# Mutating an antibody Fv against a Crocosphaera acetyltransferase

The target was a GNAT family acetyltransferase from Crocosphaera watsonii, a homolog of Syn7942_2240.

Target sequence: MCYEIVEQFNAAQIEDLCELYKLSWWGDDRQIPDIKIMLDNSDINLGICEKKSQKLVGFTRVLTDYIYRATIYVIIN

Starting Fv, numbered sequentially along each chain: VH: QVQLQQSGPRLVRPSQTLSLTCAISGDSISSNYLEWSWIRQSPSRGLEWLGRTWVRSKWGNDYAVSVKSRITVNPDTSRNQFTLQLNSVTPEDTALYYCARIGDSREYLLPTFDYWGQGTLVTVSS VL: QSALTQPASVSGSPGQSITISCTGTSSAVKKLKYVSWYQQHPDKAPKVLLYEDSKRPSGVSSRFSGSKSGNTASLTISGLQAEDQADYHCSSQLTYGEYVFGGGTKLTVL

Modelled complex:
């Protein structure tokens, strides 16, 4: 299985991200509109996609002031 | 080869609904991680993205703010095509209309408009 | 008024290099997403030249190159040729789910 890193997501990958949150062990039920807002307001977004299907199977985002602090959020299938 | 073939009326009267069809060959409208769009072009506004449709878990749509209240983009899986309906048209909706695929070329998909239909000049006039 | 600003026209002589800019306006674009570039000859549909800021599809000449810095993307055409005379458009997303095109740039080859 080959993977690639993506920094921006299409509509289907945003749906995959929504499913990653729903299937997380804490049961995060974020809605698509909120996910779009979250992505637009995160400083760095990285996704892990299967190369052939383009399915998003992992995600991280970083909130940072680029000087003193970065907070990193991760979710993996 | 992927081809997008457009059809529909070229003259529409003000206040009526503009309807266009884009038939897809060489690809499936139901392909995951592809998106199907309508775009128009006029001398005064240039290229203008109107909306898209795609399917993953279910069919979804996104529409440009400027036309969101008047536009519908519908897939027709049995005919492998998608349609544009633009309600309550005015002469300002006169434009060359294109359908286009949004693909991603990272081995499979490219987030760009990589295949375009031939264009349909639609005139809105009494 | 587009959220992506391009110069209305540029010109160059055969063999020269030219650059076309595409800038997100500060009021509409906080962080410019992936930019694509299209070439459009008269009476033809646009054709993809570049995607993801700088990548070329198969079959596009290496004379076409791209870059992005801050809120400005650039298309550079080196070794300018007569057939490069066309309209050039940039595109990106304002927010996820909303695509926008620049106003377009007419390239004249002198």
């Amino acid at each position: 299985m080959c993977y690639e890193i993506v920094e921006q997501f299409n509509a289907a990958q945003i749906e995959d991200l929504c499913e990653l949150y729903k299937l997380s062990w804490w049961g995060d039920d974020r809605q698509i509109p909120d996910i779009k807002i979250m992505l637009d307001n995160s400083d760095i977004n990285l996704g892990i996609c299967e190369k052939k299907s383009q399915k998003l199977v992992g995600f991280t985002r970083v909130l940072t002031d680029y000087i003193y602090r970065a907070t990193i959020y991760v979710i993996i299938n | 080869q992927v081809q997008l073939q457009q059809s529909g009326p070229r003259l529409v009267r003000p206040s009526q609904t503009l309807s266009l069809t884009c038939a897809i060959s060489g690809d499936s409208i139901s392909s995951n991680y592809l998106e199907w769009s309508w775009i128009r072009q006029s001398p005064s506004r240039g290229l203008e993205w109107l909306g898209r449709t795609w399917v993953r878990s279910k069919w979804g749509n996104d529409y440009a703010v400027s036309v969101k209240s008047r536009i519908t983009v519908n897939p027709d899986t049995s005919r492998n095509q998608f349609t544009l309906q633009l309600n309550s048209v005015t002469p300002e909706d006169t434009a060359l209309y294109y359908c286009a695929r949004i693909g991603d070329s990272r081995e499979y998909l490219l987030p760009t408009f990589d295949y375009w239909g031939q264009g349909t000049l639609v005139t809105v006039s009494s | 008024q587009s959220a992506l600003t391009q110069p209305a026209s540029v010109s160059g002589s055969p063999g020269q290099s030219i650059t076309i800019s595409c800038t997100g306006t500060s009021s509409a674009v906080k962080k410019l997403k992936y930019v694509s570039w299209y070439q459009q000859h008269p009476d033809k549909a646009p054709k993809v030249l570049l995607y993801e800021d700088s990548k070329r599809p198969s079959g596009v000449s290496s004379r076409f190159s791209g870059s992005k810095s801050g809120n400005t993307a650039s298309l550079t055409i080196s070794g300018l040729q007569a057939e490069d005379q066309a309209d050039y458009h940039c595109s990106s997303q304002l927010t996820y789910g909303e695509y926008v095109f620049g106003g377009g740039t007419k390239l004249t080859v002198l």

All structures and mutation effects described here were computed, and none was measured in an experiment.

## CDR-H3 and CDR-L3

The first candidate, VH R106G in CDR-H3, was a better predicted binder than the starting design and became the incumbent. The starting Fv could not be placed reliably on the target, so the arginine's contacts were unknown, and the glycine made no consistent contact. Removing a bulky side chain may have given the loop room or flexibility to settle.

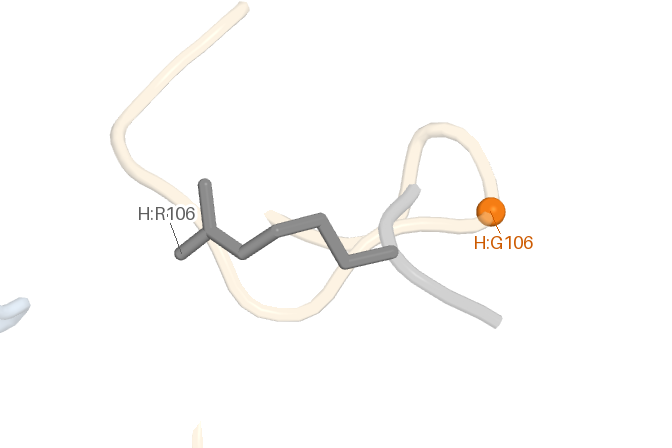
VH R106G, with the old binder overlaid on the new pose, the old side chain gray and the new residue orange; target residues, otherwise blue, are too distant to appear. In every panel, a dashed line is a polar contact in that particular model; the text counts only contacts that most of the models share.

With VL Y96S in CDR-L3, predicted binding was far weaker. The tyrosine had rested against target Q8, F9, I14, K36 and L39, a patch with a hydrophobic core, and the serine variant had no reliable binding pose. A small polar residue probably could not cover the surface that the aromatic ring had buried.

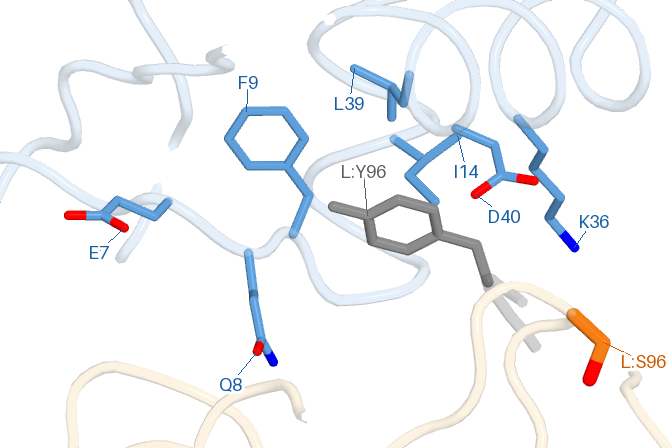
VL Y96S beside target E7, Q8, F9, I14, K36, L39 and D40.

## CDR-H1 and CDR-L1

VH Y33S in CDR-H1 left predicted binding about the same and was not kept. The tyrosine had lain against target A12, Q13, D16 and the S53 to K55 loop, with a hydrogen bond to D16. Serine touched only Q54. Meanwhile, VL Y96 lost its packing against target Q8 but gained a hydrogen bond to the F9 backbone, which may have offered some compensation.

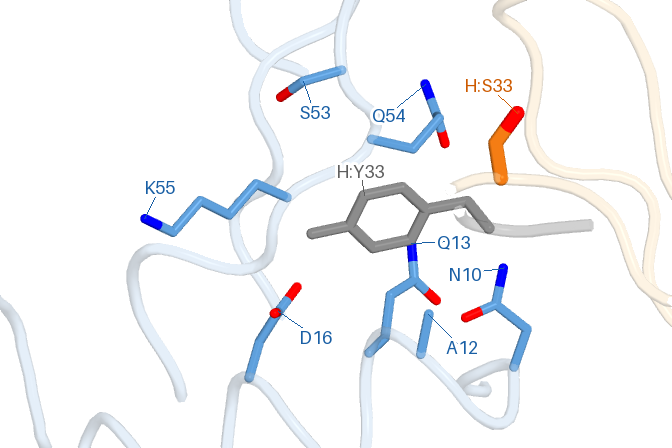
VH Y33S beside target N10, A12, Q13, D16, S53, Q54 and K55.

VL K31R in CDR-L1 made little difference to predicted binding, and the incumbent stayed. Lysine had donated a hydrogen bond to the backbone of target D43, whereas arginine only grazed D43 and Y66. That bond seemed dispensable, at least while the positive charge remained.

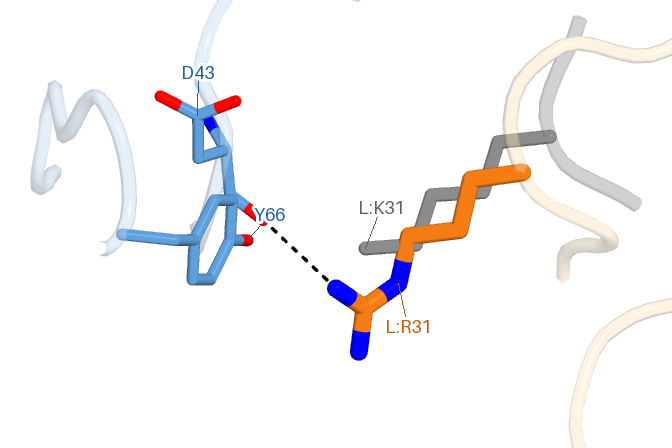
VL K31R with target D43 and Y66.

## Along CDR-H3

The candidate carrying VH L110V was about as good a predicted binder as the incumbent and did not replace it. Leucine had reached target Q8, F9 and N10, while the shorter valine just brushed Q8. The leucine's packing against this loop apparently contributed little.

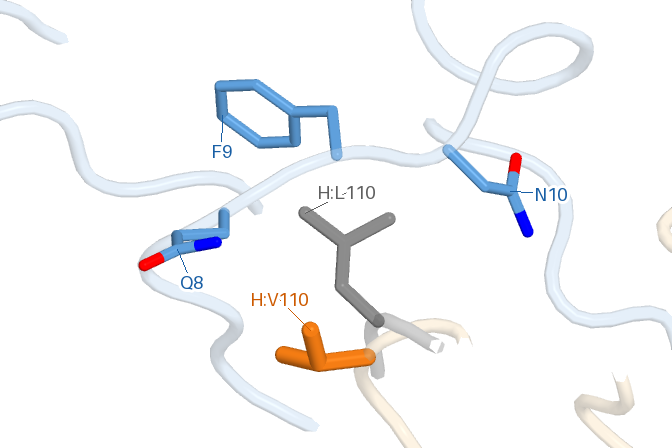
VH L110V next to target Q8, F9 and N10.

VH D104G was predicted to stabilize the complex and joined VH R106G in the incumbent. Both aspartate and glycine made only glancing contact with target Q54, so direct contacts did not explain the gain. Elsewhere, VL Y34 came to rest on target E7, and VH L110 left target Q8 and F9. Added flexibility, or less negative charge facing an acidic surface, might have helped.

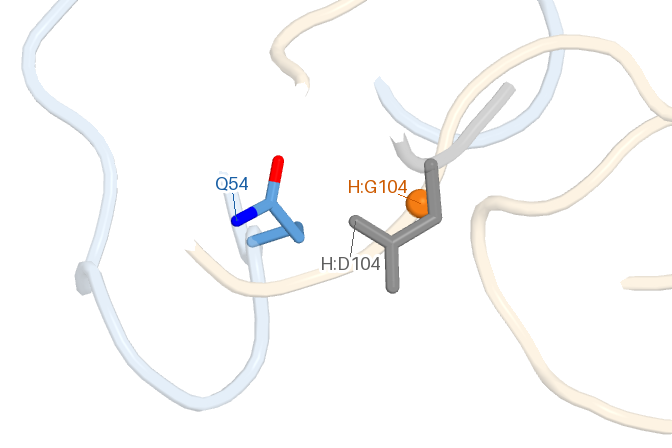
VH D104G near target Q54.

Predicted binding was essentially unchanged by VH L110I, so leucine stayed. In this background, neither isomer touched the target consistently. Together with the valine result, this suggested that the exact shape of this aliphatic side chain was unimportant.

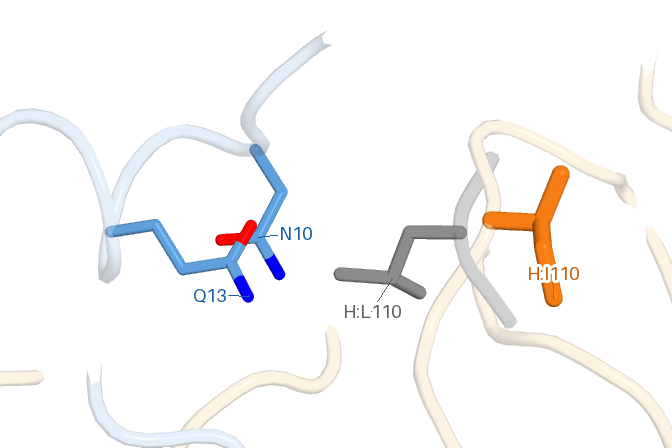
VH L110I with target N10 and Q13.

## Around target D40, E15 and D16

VL K33Q in CDR-L1 gave a poorer predicted binder and was dropped. Lysine had packed against target Q8 and formed a salt bridge with D40. Neutral glutamine preserved the packing but lost the charge pair, which plausibly accounted for some of the cost.

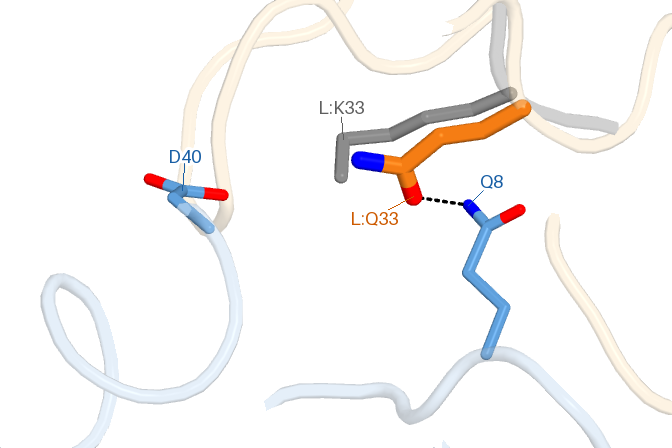
VL K33Q beside target Q8 and D40.

VH K58N in CDR-H2 had no clear effect on predicted binding and was set aside. Both lysine and asparagine only skimmed target E15. The lysine had formed no salt bridge with that acid, so its charge presumably had little to offer.

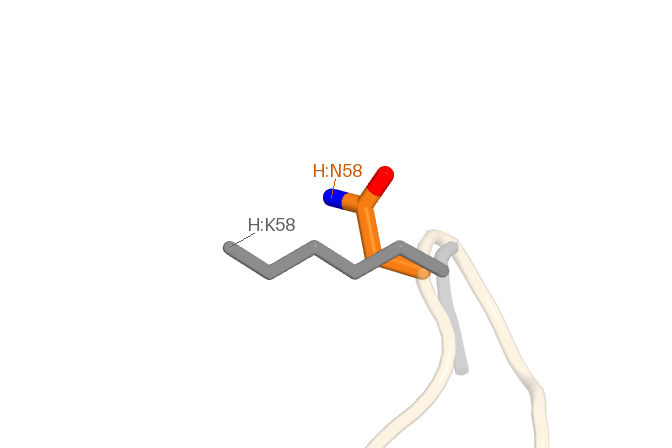
VH K58N, with no target residue near enough to be shown.

With VH R56L, also in CDR-H2, predicted binding held steady and the incumbent remained. Leucine kept the arginine's packing against target A12 and E15. It gave up a salt bridge to target D16, but also removed a positive charge from the vicinity of target K55. The lost attraction and the relieved repulsion may have roughly cancelled.

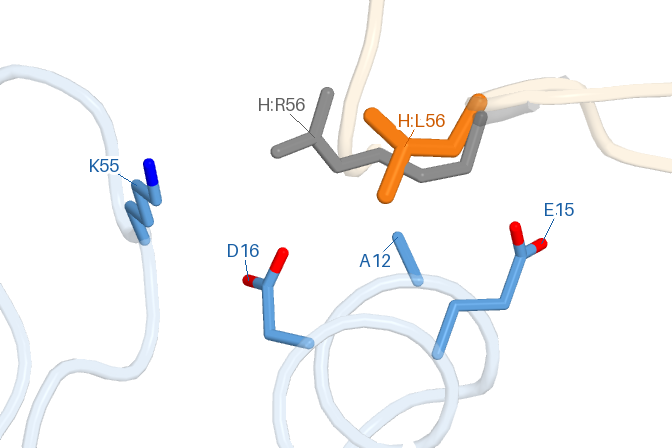
VH R56L among target A12, E15, D16 and K55.

VH Y33F was predicted to destabilize the complex and was rejected. Tyrosine had spanned the target's A12 to D16 stretch and S53 to K55 loop, hydrogen bonding to D16 and, through its own backbone, to N10. Phenylalanine touched only Q54, and VL Y34 and VL Y96 lost packing against target E7 and Q8, respectively. The missing hydroxyl could not be the whole explanation, since serine had lost the D16 bond without penalty in an earlier background. Perhaps an unanchored ring was harder to accommodate than a small residue.

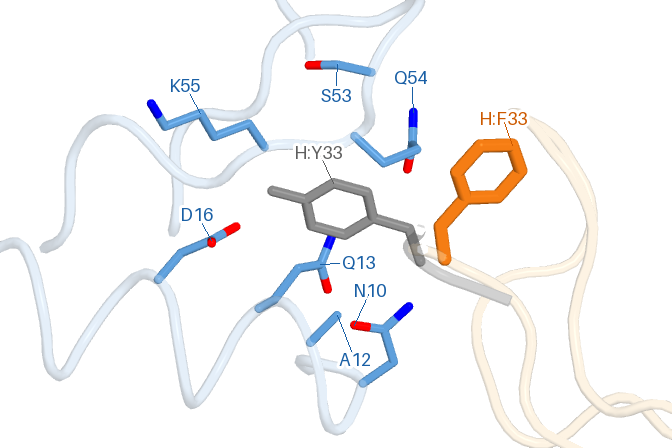
VH Y33F with target N10, A12, Q13, D16, S53, Q54 and K55.

## Facing the target's N-terminal strand and loop

VH P111N in CDR-H3 made predicted binding far stronger, and this candidate became the incumbent. Proline had made no lasting contact, whereas asparagine hydrogen bonded to the backbone of target F9. VH S105 also gained a hydrogen bond to target E4, although VL Y34 lost its packing against E7. Proline cannot donate hydrogen bonds and restricts the backbone, so the mutation probably both supplied a polar partner and let the loop seat differently.

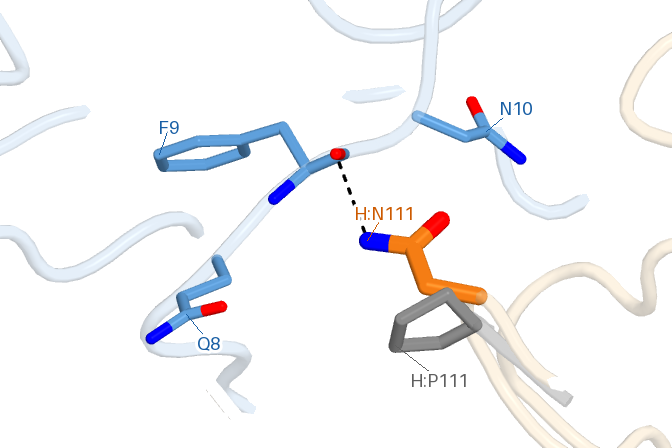
VH P111N beside target Q8, F9 and N10.

VL K33R produced a far poorer predicted binder and was discarded. Like lysine, arginine packed against target Q8 and paired with D40. New contacts even appeared, between VH L110 and target V6 and between VL Y34 and target E7. The contacts did not explain the loss, but positive charge alone was evidently insufficient here.

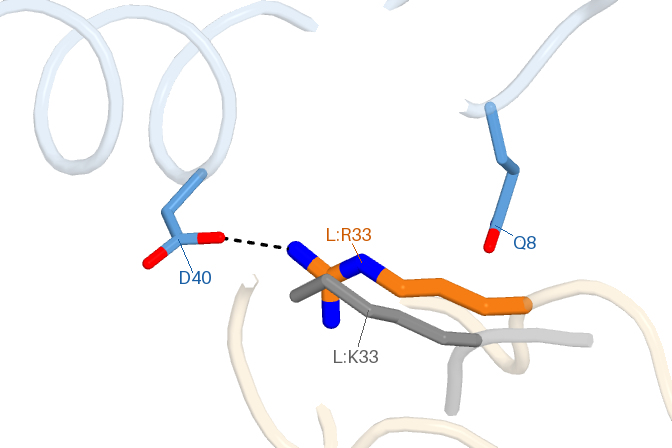
VL K33R next to target Q8 and D40.

Predicted binding was weaker with VH G106L, so glycine was retained. In this incumbent, the glycine's backbone hydrogen bonded to target E4. Leucine made no stable contact, and the bond from VH S105 to E4 vanished too, despite new contacts elsewhere with target E7 and N10. Glycine had now outperformed both arginine and leucine, suggesting that bulk here hindered the loop's approach.

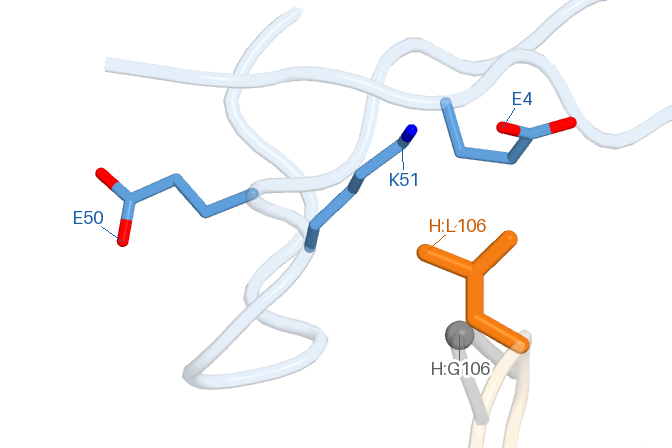
VH G106L with target E4, E50 and K51.

## CDR-L3 and the patch around target I14

VL Y96T was predicted to destabilize the complex severely and was not adopted. Of the tyrosine's contacts with target Q8, F9, I14, K36 and L39, threonine retained only a faint touch on K36. VL K33 and VL Y34 also lost interactions with target Q8. New hydrogen bonds elsewhere, to target Q54 and E7, apparently could not make up for the uncovered patch.

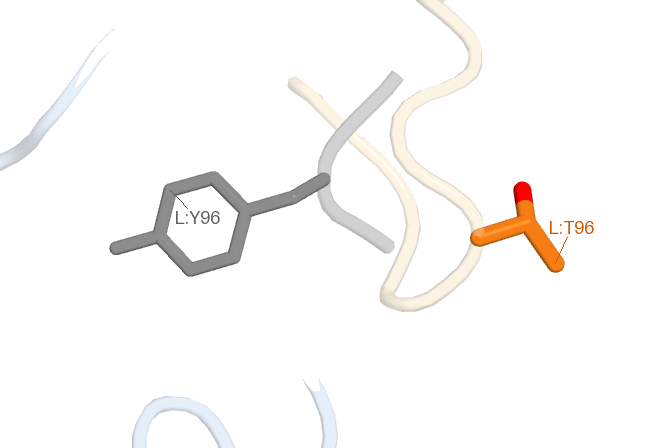
VL Y96T, with the old binder overlaid on the new pose and no target residue within drawing range.

The VL Y96M candidate was a much poorer predicted binder, leaving the incumbent in place. Methionine still reached target I14, K36 and L39, but missed Q8 and F9. Hydrophobicity alone therefore seemed inadequate, and the broad, rigid tyrosine ring was probably needed to span the whole patch.

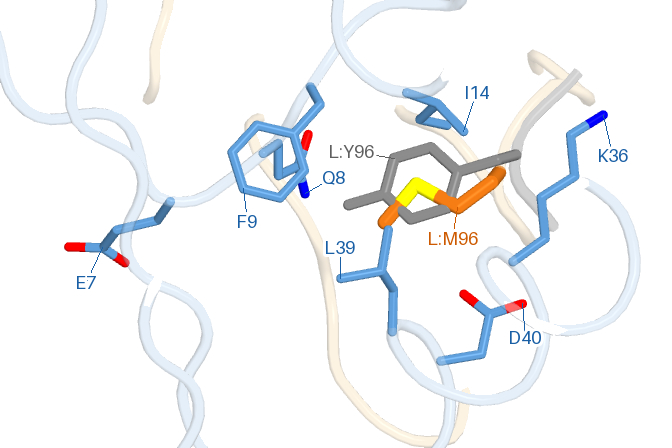
VL Y96M among target E7, Q8, F9, I14, K36, L39 and D40.

## The whole interface

The best design carried VH D104G+R106G+P111N. It was a far better predicted binder than the start, with a confidently modelled interface.

Its sequence: VH: QVQLQQSGPRLVRPSQTLSLTCAISGDSISSNYLEWSWIRQSPSRGLEWLGRTWVRSKWGNDYAVSVKSRITVNPDTSRNQFTLQLNSVTPEDTALYYCARIGGSGEYLLNTFDYWGQGTLVTVSS VL: QSALTQPASVSGSPGQSITISCTGTSSAVKKLKYVSWYQQHPDKAPKVLLYEDSKRPSGVSSRFSGSKSGNTASLTISGLQAEDQADYHCSSQLTYGEYVFGGGTKLTVL

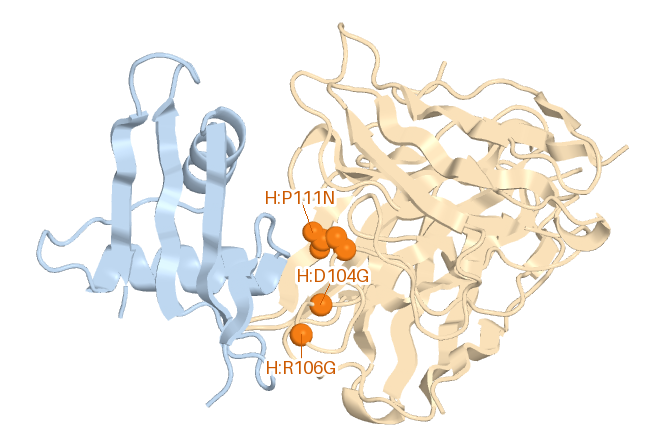
The final complex, with the target pale blue, the binder pale orange and the side chains that differ from the start as orange spheres.

In VL, the predictions favored tyrosine at position 96, covering target Q8, F9, I14, K36 and L39, and specifically lysine at position 33, paired with target D40. In CDR-H3, they favored glycine at VH 104 and 106 and asparagine at VH 111, giving a loop that hydrogen bonded to target E4 and the F9 backbone. VH 33 accepted tyrosine or, in an earlier background, serine. VH W54 and VH S57 hydrogen bonded to target E15, but their importance went untested.

VH 56, 58 and 110 and VL 31 tolerated the substitutions tried. The predictions argued against bulk at VH 106, aspartate at VH 104, proline at VH 111 and smaller, nonaromatic residues at VL 96. They also disfavored glutamine or arginine at VL 33 and phenylalanine at VH 33, so even conservative-looking swaps called for caution on this target.